# Mutating a minibinder against TsaE

The target was the tRNA threonylcarbamoyladenosine biosynthesis protein TsaE from a Rhodothermaceae bacterium.

Target sequence: MSLTELATAHNHQRCTVAQNSVRLVTLLTFGPKETHALGQWIGARLPDDAVVGLDGTLGTGKTCFVQGLAHGLGVPADTHVTSPAYNLIQTYMIDQQKLTHIDFYRLPSLSVDDFMLFEEAFLGPRNIVVAEWASGFIENFAPEPLHIMISKEPEENTRRIKVSSSSSTYAQLLNKLSDYANIDN

Starting binder sequence: MRDANGRVWVITSREQFEEPNGRWVAWVDLVLEEEADEADPERLLIRIQADEKLTDAQIDEIVSEYLASQ

Folding the sequences together gives this model.
């Protein structure tokens, strides 16, 4: 019995698992304008060379959030910010900084050529990376990213947004975000 | 659930979503049991990528095995 068979037998569904001791902030948004505004708030406060992993099913508002994040970073509002999908990577210039938008959706796994491509895409300095469908891929390039999960609540137009990281790089952002979440009372 | 150091963790939420390629991602939030009633308990986030949607029992088994190995 090979090691692959044991891993398959152990994990009937072939699972990849990642764990971090994390600071976690949970917020609700009530419509796409609020989701965009939260993205903008976070984008304006990202540390230098931040790496953001963004997960959630289709229709949860990931693109809306990324549009906000790009605007918060300084990408002009009339710039068409869309998921890179088939191109995998889109780059936006922001004065002397760039925003690299990645979509891992189309990748079943990382080939050698894929790894080399994304390794370059994560290079700093003055590069902020946001990657959609990040779980299982982003950890190969940034071990302690800012993780964002967007999910639907049963209430109409309501989204739950979980923001977490194990890195002290994001501690100030997460503290401020926690205060932001409490103010919406 | 016990980790390799004998500390006990409690799952506080399980969320899953389907990726368009048919794979599934589960986000599992945990708190340290001995601190569960504190203002700022120690937390873990465990992310599971799987080929099919997981039941809560499957998630719990995977998390338990993972924690025991860490």
């Amino acid at each position: 019995m090979s090691l692959t068979e044991l891993a398959t037998a152990h994990n009937h569904q072939r699972c990849t698992v990642a764990q971090n001791s994390v600071r976690l902030v949970t917020l609700l948004t009530f419509g796409p304008k609020e989701t965009h505004a939260l993205g903008q708030w976070i984008g304006a406060r990202l540390p230098d060379d931040a790496v953001v992993g963004l997960d959630g099913t289709l229709g949860t508002g990931k693109t809306c959030f990324v549009q906000g994040l790009a605007h918060g970073l300084g990408v002009p509002a009339d710039t068409h910010v869309t998921s890179p999908a088939y191109n995998l990577i889109q780059t936006y210039m922001i004065d002397q900084q760039k925003l690299t938008h990645i979509d891992f959706y189309r990748l079943p796994s990382l080939s050698v050529d894929d790894f080399m491509l994304f390794e370059e895409a994560f290079l700093g300095p003055r590069n902020i990376v946001v990657a959609e469908w990040a779980s299982g891929f982003i950890e190969n390039f940034a071990p302690e990213p800012l993780h964002i999960m967007i999910s639907k609540e049963p209430e109409e137009n309501t989204r739950r947004i979980k923001v977490s990281s194990s890195s002290s790089t994001y501690a100030q952002l997460l503290n401020k975000l926690s205060d932001y979440a409490n103010i919406d009372n | 659930m016990r980790d390799a150091n004998g500390r006990v963790w409690v799952i506080t939420s399980r969320e899953q979503f389907e990726e368009p390629n048919g794979r599934w991602v589960a986000w599992v939030d945990l708190v340290l049991e001995e601190e569960a009633d504190e203002a700022d308990p120690e937390r873990l986030l465990i992310r599971i990528q799987a080929d099919e949607k997981l039941t809560d029992a499957q998630i719990d088994e995977i998390v338990s095995e993972y924690l025991a190995s860490q």

All structures and binding effects described here were computed rather than measured, and only experiments could confirm them.

## Trial 1: E19->H

The first mutation replaced E19, in strand 2 of the binder. Its contacts were unknown because the starting design could not be placed reliably on the target. The E19->H form was predicted to perform better than that design and became the parent sequence.

H19 hydrogen-bonded to the backbone of target F104 and nestled against target Y105, W133 and F137. A ring probably suited this aromatic patch better than a carboxylate, which is costly to remove from water.

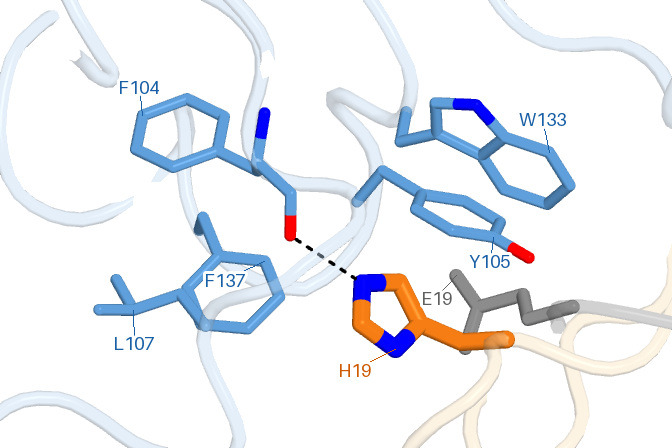
E19->H, with the old side chain in gray, the new one in orange, and target F104, Y105, W133 and F137 in blue. Throughout, dashed lines are the polar contacts of just the one model drawn; the discussion ignores those that don't recur across predictions.

## Trial 2: Y66->N

Binder Y66, in helix 1, rested on target V17 and Q19. The Y66->N mutant was expected to bind far more avidly than the parent sequence and was carried forward.

N66 still touched target V17 and now hydrogen-bonded to target Q19, while binder R43 gained backbone pairing with target V22. The smaller amide may have let the helix and strand 4 settle more closely onto the target.

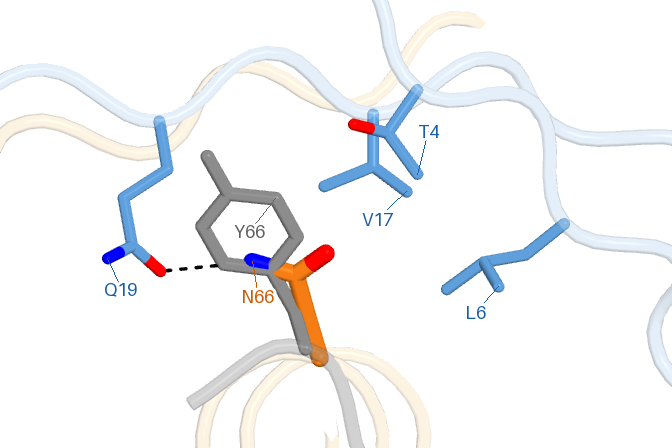
Y66->N beside target T4, L6, V17 and Q19.

## Trial 3: L45->T

In binder strand 4, L45 paired through its backbone with target N20 and contacted target V22 and H147. Calculations indicated that L45->T disfavored complex formation, so the parent sequence stood.

T45 paired with target S21 instead and lost the leucine's packing. A short, branched side chain may have been unable to reach target V22 and support the original strand alignment.

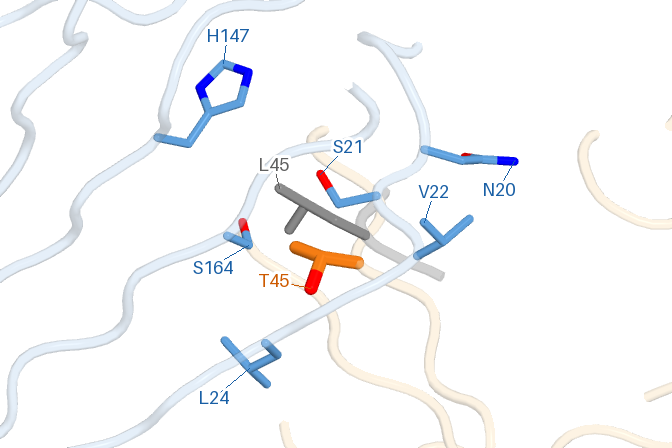
L45->T near target N20, S21, V22 and H147.

## Trial 4: A50->S

Binder A50, also in strand 4, only grazed target Q13, R14 and C15. The computed verdict on A50->S was roughly neutral, and alanine was retained.

S50 remained in faint contact with target R14 and C15. The added hydroxyl apparently found no useful partner.

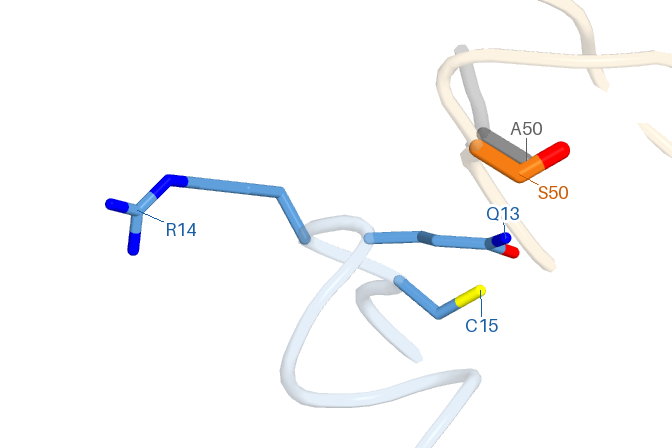
A50->S alongside target Q13, R14 and C15.

## Trial 5: R43->Y + N66->Y

Binder R43, in strand 4, paired with the backbone of target V22 and leaned on target L24. Binder N66 touched target V17 and hydrogen-bonded to target Q19. Compared with the parent sequence, the predicted outcome for R43->Y + N66->Y was a loss, and neither mutation was kept.

Y43 preserved the arginine's contacts, whereas Y66 lay against target L6, V17 and Q19 without the hydrogen bond. Given trial 2, the return to Y66 was the likelier cause.

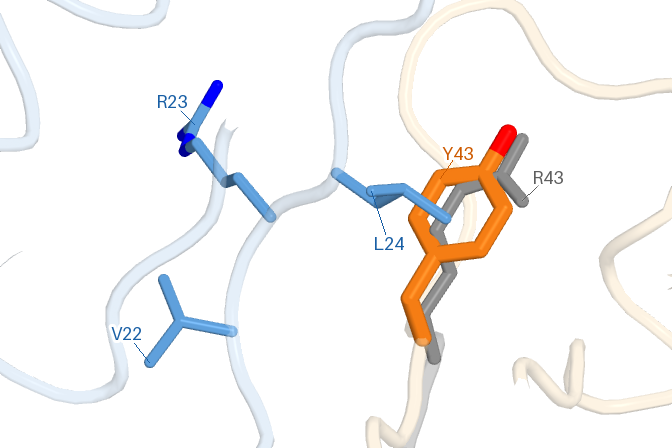
R43->Y next to target V22, R23 and L24.

## Trial 6: V25->E + R47->F

Binder V25, in strand 3, packed against target S135. Binder R47, in strand 4, paired with target A18, hydrogen-bonded to target S135 and formed a salt bridge with target E139. With V25->E + R47->F applied, modelled binding fell sharply, and the pair was discarded.

E25 hydrogen-bonded to target S135. F47 kept the backbone pairing and touched target H147 but lost the salt bridge, and binder H19 lost its bond to target F104. Removing a positive charge while adding a negative one may have been costly near target E139, although the two effects could not be separated.

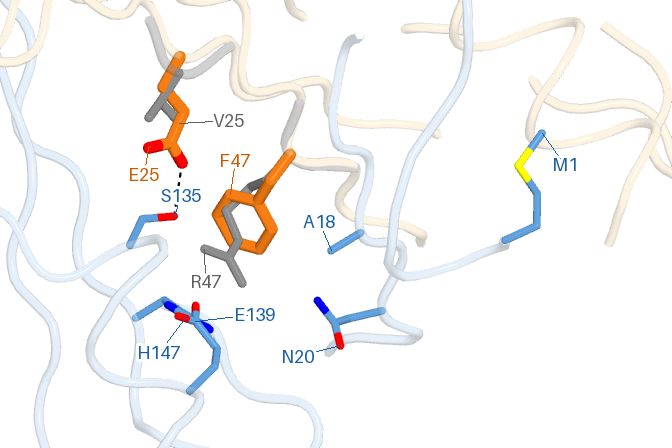
V25->E + R47->F with target A18, S135, E139 and H147.

## Trial 7: E18->Q + I46->M

Binder E18, in strand 2, brushed target W133, and binder I46, in strand 4, contacted target Q19. Against the target, the E18->Q + I46->M form was predicted to outperform the parent sequence, which it replaced.

Q18 remained peripheral. M46 reached target V17 as well as Q19, and binder I62 gained contact with target C15. The longer, flexible methionine plausibly improved packing, but neither mutation was tested alone.

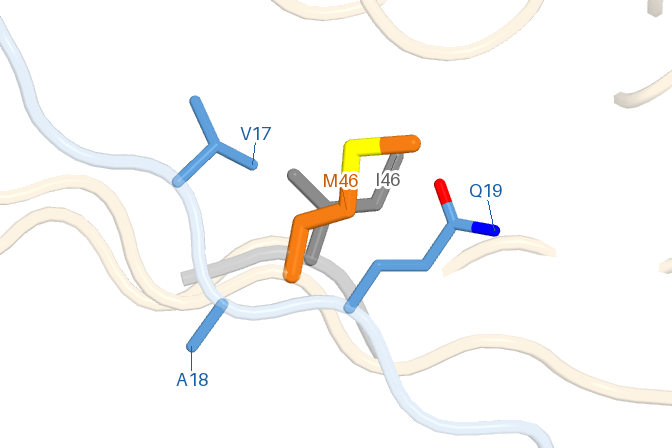
I46->M beside target V17, A18 and Q19.

## Trial 8: Q49->K

Binder Q49, in strand 4, paired with the backbone of target T16 and lay against target G136. The Q49->K mutant was expected to bind much less avidly than the parent sequence and was dropped.

K49 kept those contacts. Elsewhere, the binder helix gained contact with target H10, while binder L45 left target H147. These shifts hinted at a changed fit but did not clearly explain so large a loss.

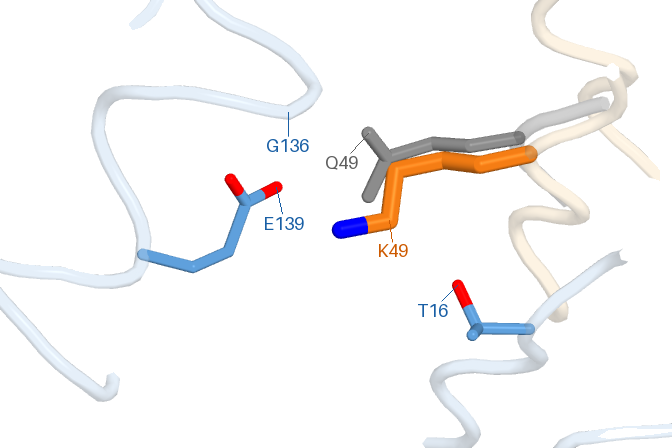
Q49->K near target T16, G136 and E139.

## Trial 9: V25->S

Binder V25 sat against target S135. Calculations indicated that V25->S strongly disfavored complex formation, so valine stayed.

S25 scarcely reached target S135, and binder R47 lost its hydrogen bond to that residue. Valine's nonpolar bulk probably filled a space that the smaller serine left open.

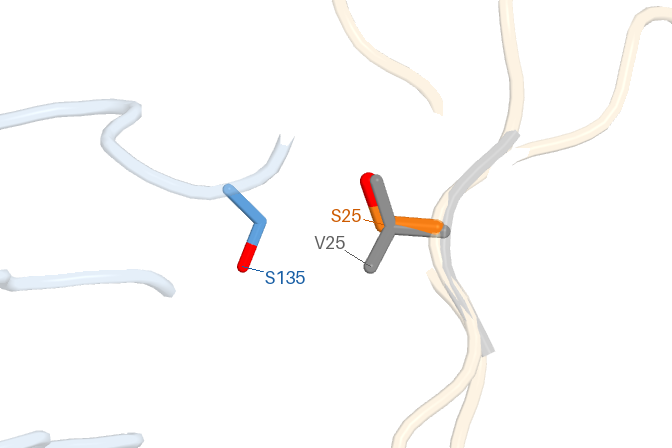
V25->S facing target S135.

## Trial 10: E15->Q + E61->A

Binder E15, in strand 2, hydrogen-bonded to target S151 and formed salt bridges with target R160 and K162. Binder E61, in helix 1, had no lasting target contact. The computed verdict on E15->Q + E61->A was a loss, and the parent sequence was unchanged.

Q15 hydrogen-bonded to target S151 and K162, while A61 remained unengaged. Losing the salt bridges was the likely cost, though an effect of E61->A could not be excluded.

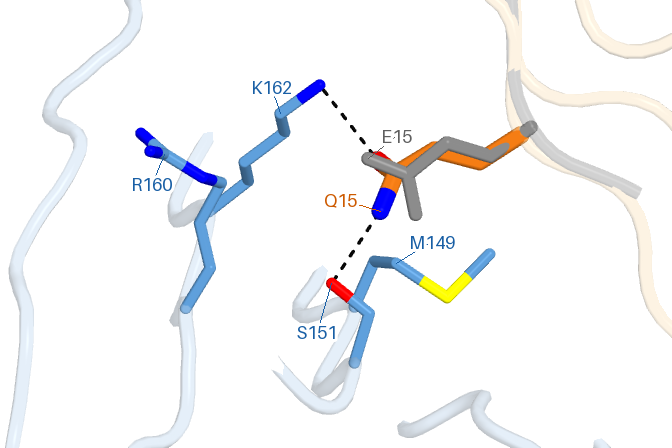
E15->Q with target M149, S151, R160 and K162.

## Trial 11: E52->R

E52, in a binder loop, made a backbone hydrogen bond to target Q13. Relative to the parent sequence, the predicted binding outcome for E52->R was a loss, and it was set aside.

R52 made no persistent contact with the target. Reversing the charge may have moved the loop out of bonding range.

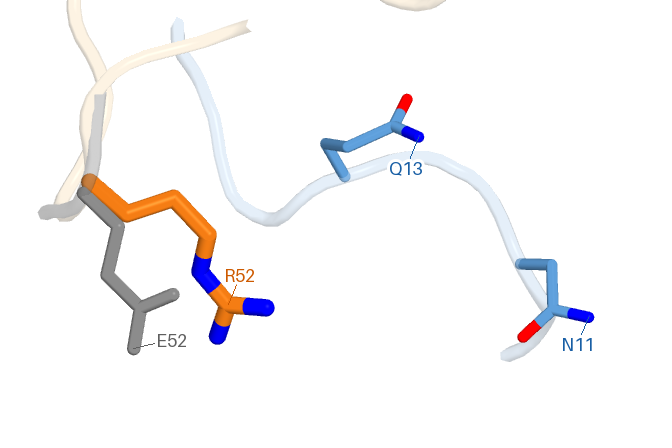
E52->R near target N11 and Q13.

## Trial 12: H19->E

Binder H19 bonded to the backbone of target F104 and packed among target Y105, W133 and F137. When H19->E was applied, predicted binding dropped steeply, so histidine was kept.

E19 merely skimmed target S135, and binder N21, V25 and W27 also lost contacts. Together with trial 1, this suggested that histidine anchored the surrounding interface.

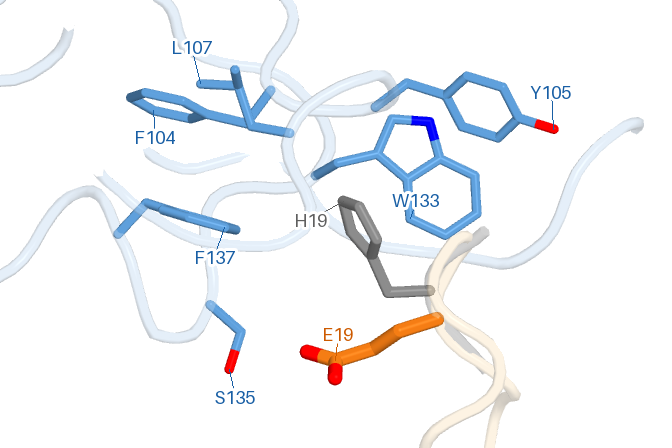
H19->E with target F104, Y105, W133, S135 and F137.

## Trial 13: F17->H

Binder F17, in strand 2, packed against target D55, W133 and M149. The F17->H form was predicted to perform worse than the parent sequence and was not adopted.

H17 still touched target D55 and W133 but no longer reached target M149. The smaller, more polar ring probably covered this surface less well.

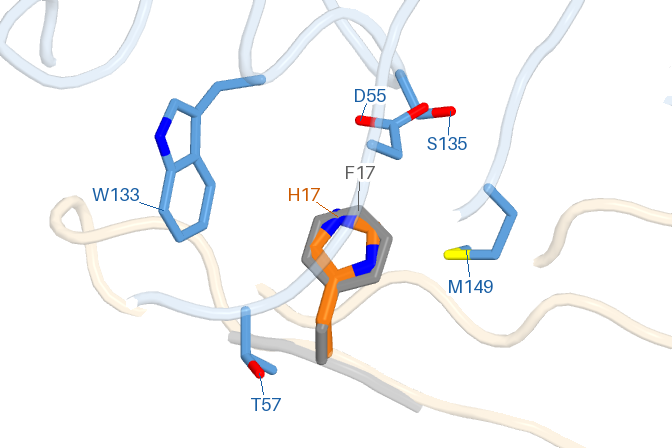
F17->H beside target D55, W133 and M149.

## Trial 14: R47->T + I62->V

Binder R47 engaged target A18 through its backbone and target S135 and E139 through its side chain. Binder I62, in helix 1, rested on target C15. The R47->T + I62->V mutant was expected to bind less avidly than the parent sequence and was discarded.

T47 kept only the backbone bond, and V62 made just glancing contact with target T8, C15 and V17. Either shortened side chain could have contributed.

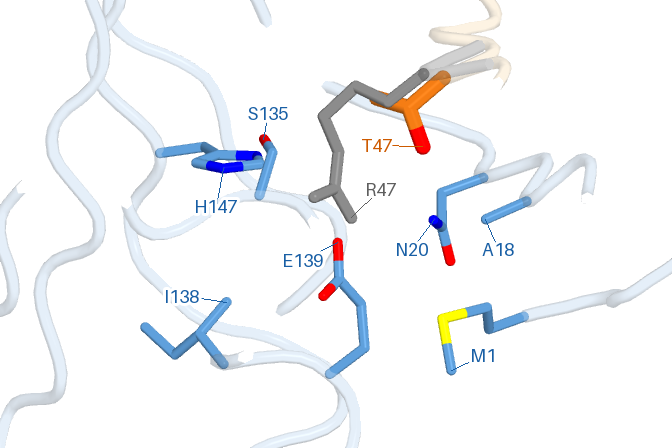
R47->T near target A18, S135 and E139.

## Trial 15: D29->G + I48->N

Binder D29, in strand 3, formed a salt bridge with target K162, and binder I48, in strand 4, covered target C15 and V17. Calculations indicated that D29->G + I48->N greatly disfavored complex formation, and neither mutation was retained.

The binder shifted on the target. G29 lightly touched target L24, while N48 moved to target S135 and G136 and hydrogen-bonded to target E139. Lost charge pairing, lost hydrophobic packing or glycine's flexibility could each have unsettled the fit.

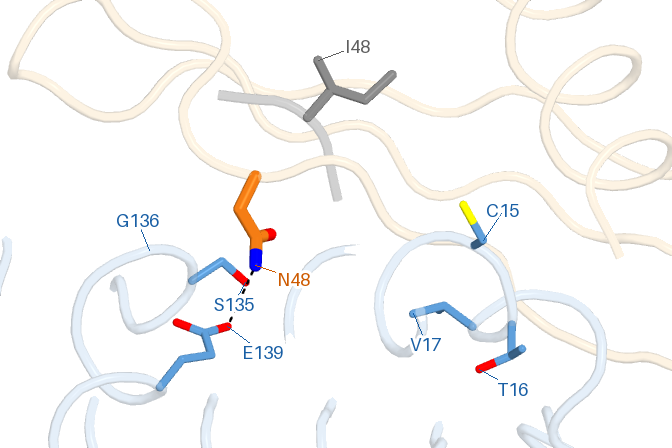
I48->N with target C15, V17, S135, G136 and E139.

## Trial 16: F17->Y

This mutation added a hydroxyl to binder F17, whose ring contacted target D55, W133 and M149. The computed verdict on F17->Y was a loss, so phenylalanine remained.

Y17 kept that packing, reached target T57 and hydrogen-bonded to target D55. The contacts therefore did not explain the result, though removing water from the hydroxyl may have cost more than the bond repaid.

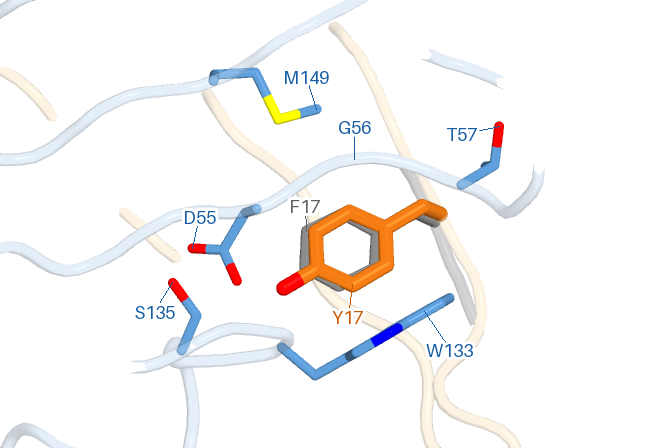
F17->Y among target D55, T57, W133 and M149.

## Trial 17: L45->K

Binder L45 paired with target N20 and touched target V22 and H147. With L45->K applied, modelled binding stayed about flat, and the parent sequence was retained.

Like threonine in trial 3, K45 lost contact with target H147, but it held on to target N20 and V22. Lysine's long aliphatic stem apparently stood in for leucine.

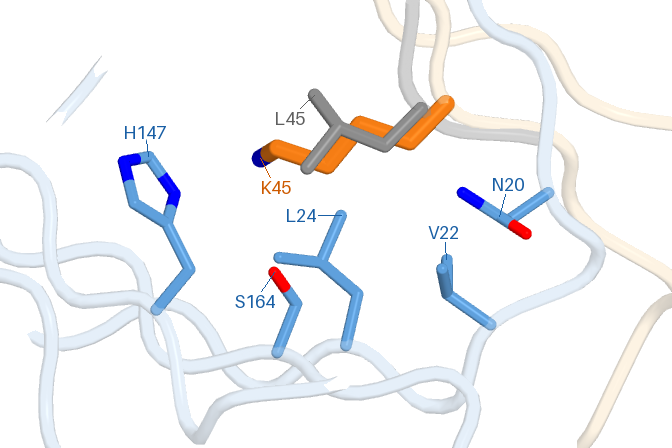
L45->K beside target N20, V22 and H147.

## The best design

The best design carried E18->Q + E19->H + I46->M + Y66->N. It had a confidently modelled interface and was predicted to bind far better than the starting sequence.

Final binder sequence: MRDANGRVWVITSREQFQHPNGRWVAWVDLVLEEEADEADPERLLMRIQADEKLTDAQIDEIVSENLASQ

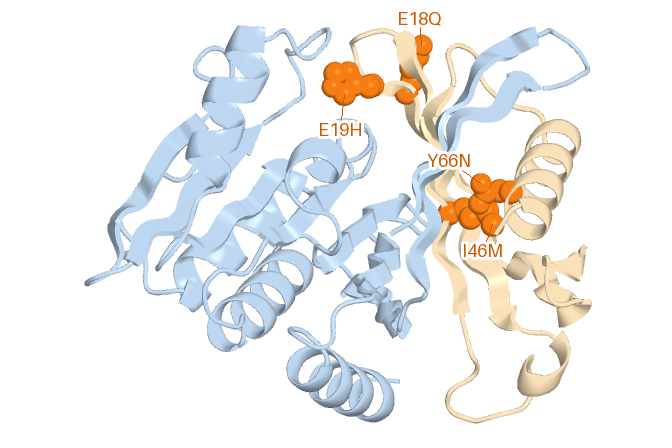
The final complex, with the target in pale blue, the binder in pale orange and the mutated side chains as orange spheres.

## What TsaE wants from a binder

The predictions favored a binder whose strand 4 paired, through positions 43, 45, 47 and 49, with the backbone of target V22, N20, A18 and T16. Along it, they supported a long aliphatic segment at 45 and glutamine over lysine at 49. Paired mutations gave less certain support for methionine at 46, arginine at 47, a hydrophobic residue at 48, and acids at 15 and 29 facing the basic patch of target R160 and K162.

The clearest preferences were for binder H19 in the target's aromatic patch, V25 against target S135 and the compact amide of N66 beside target Q19. At binder position 17, phenylalanine fared better than either more polar ring. Binder changes to avoid, by these predictions, included glutamate at 19, serine at 25, threonine at 45, a positive charge at 49 or 52, and bulky tyrosine at 66.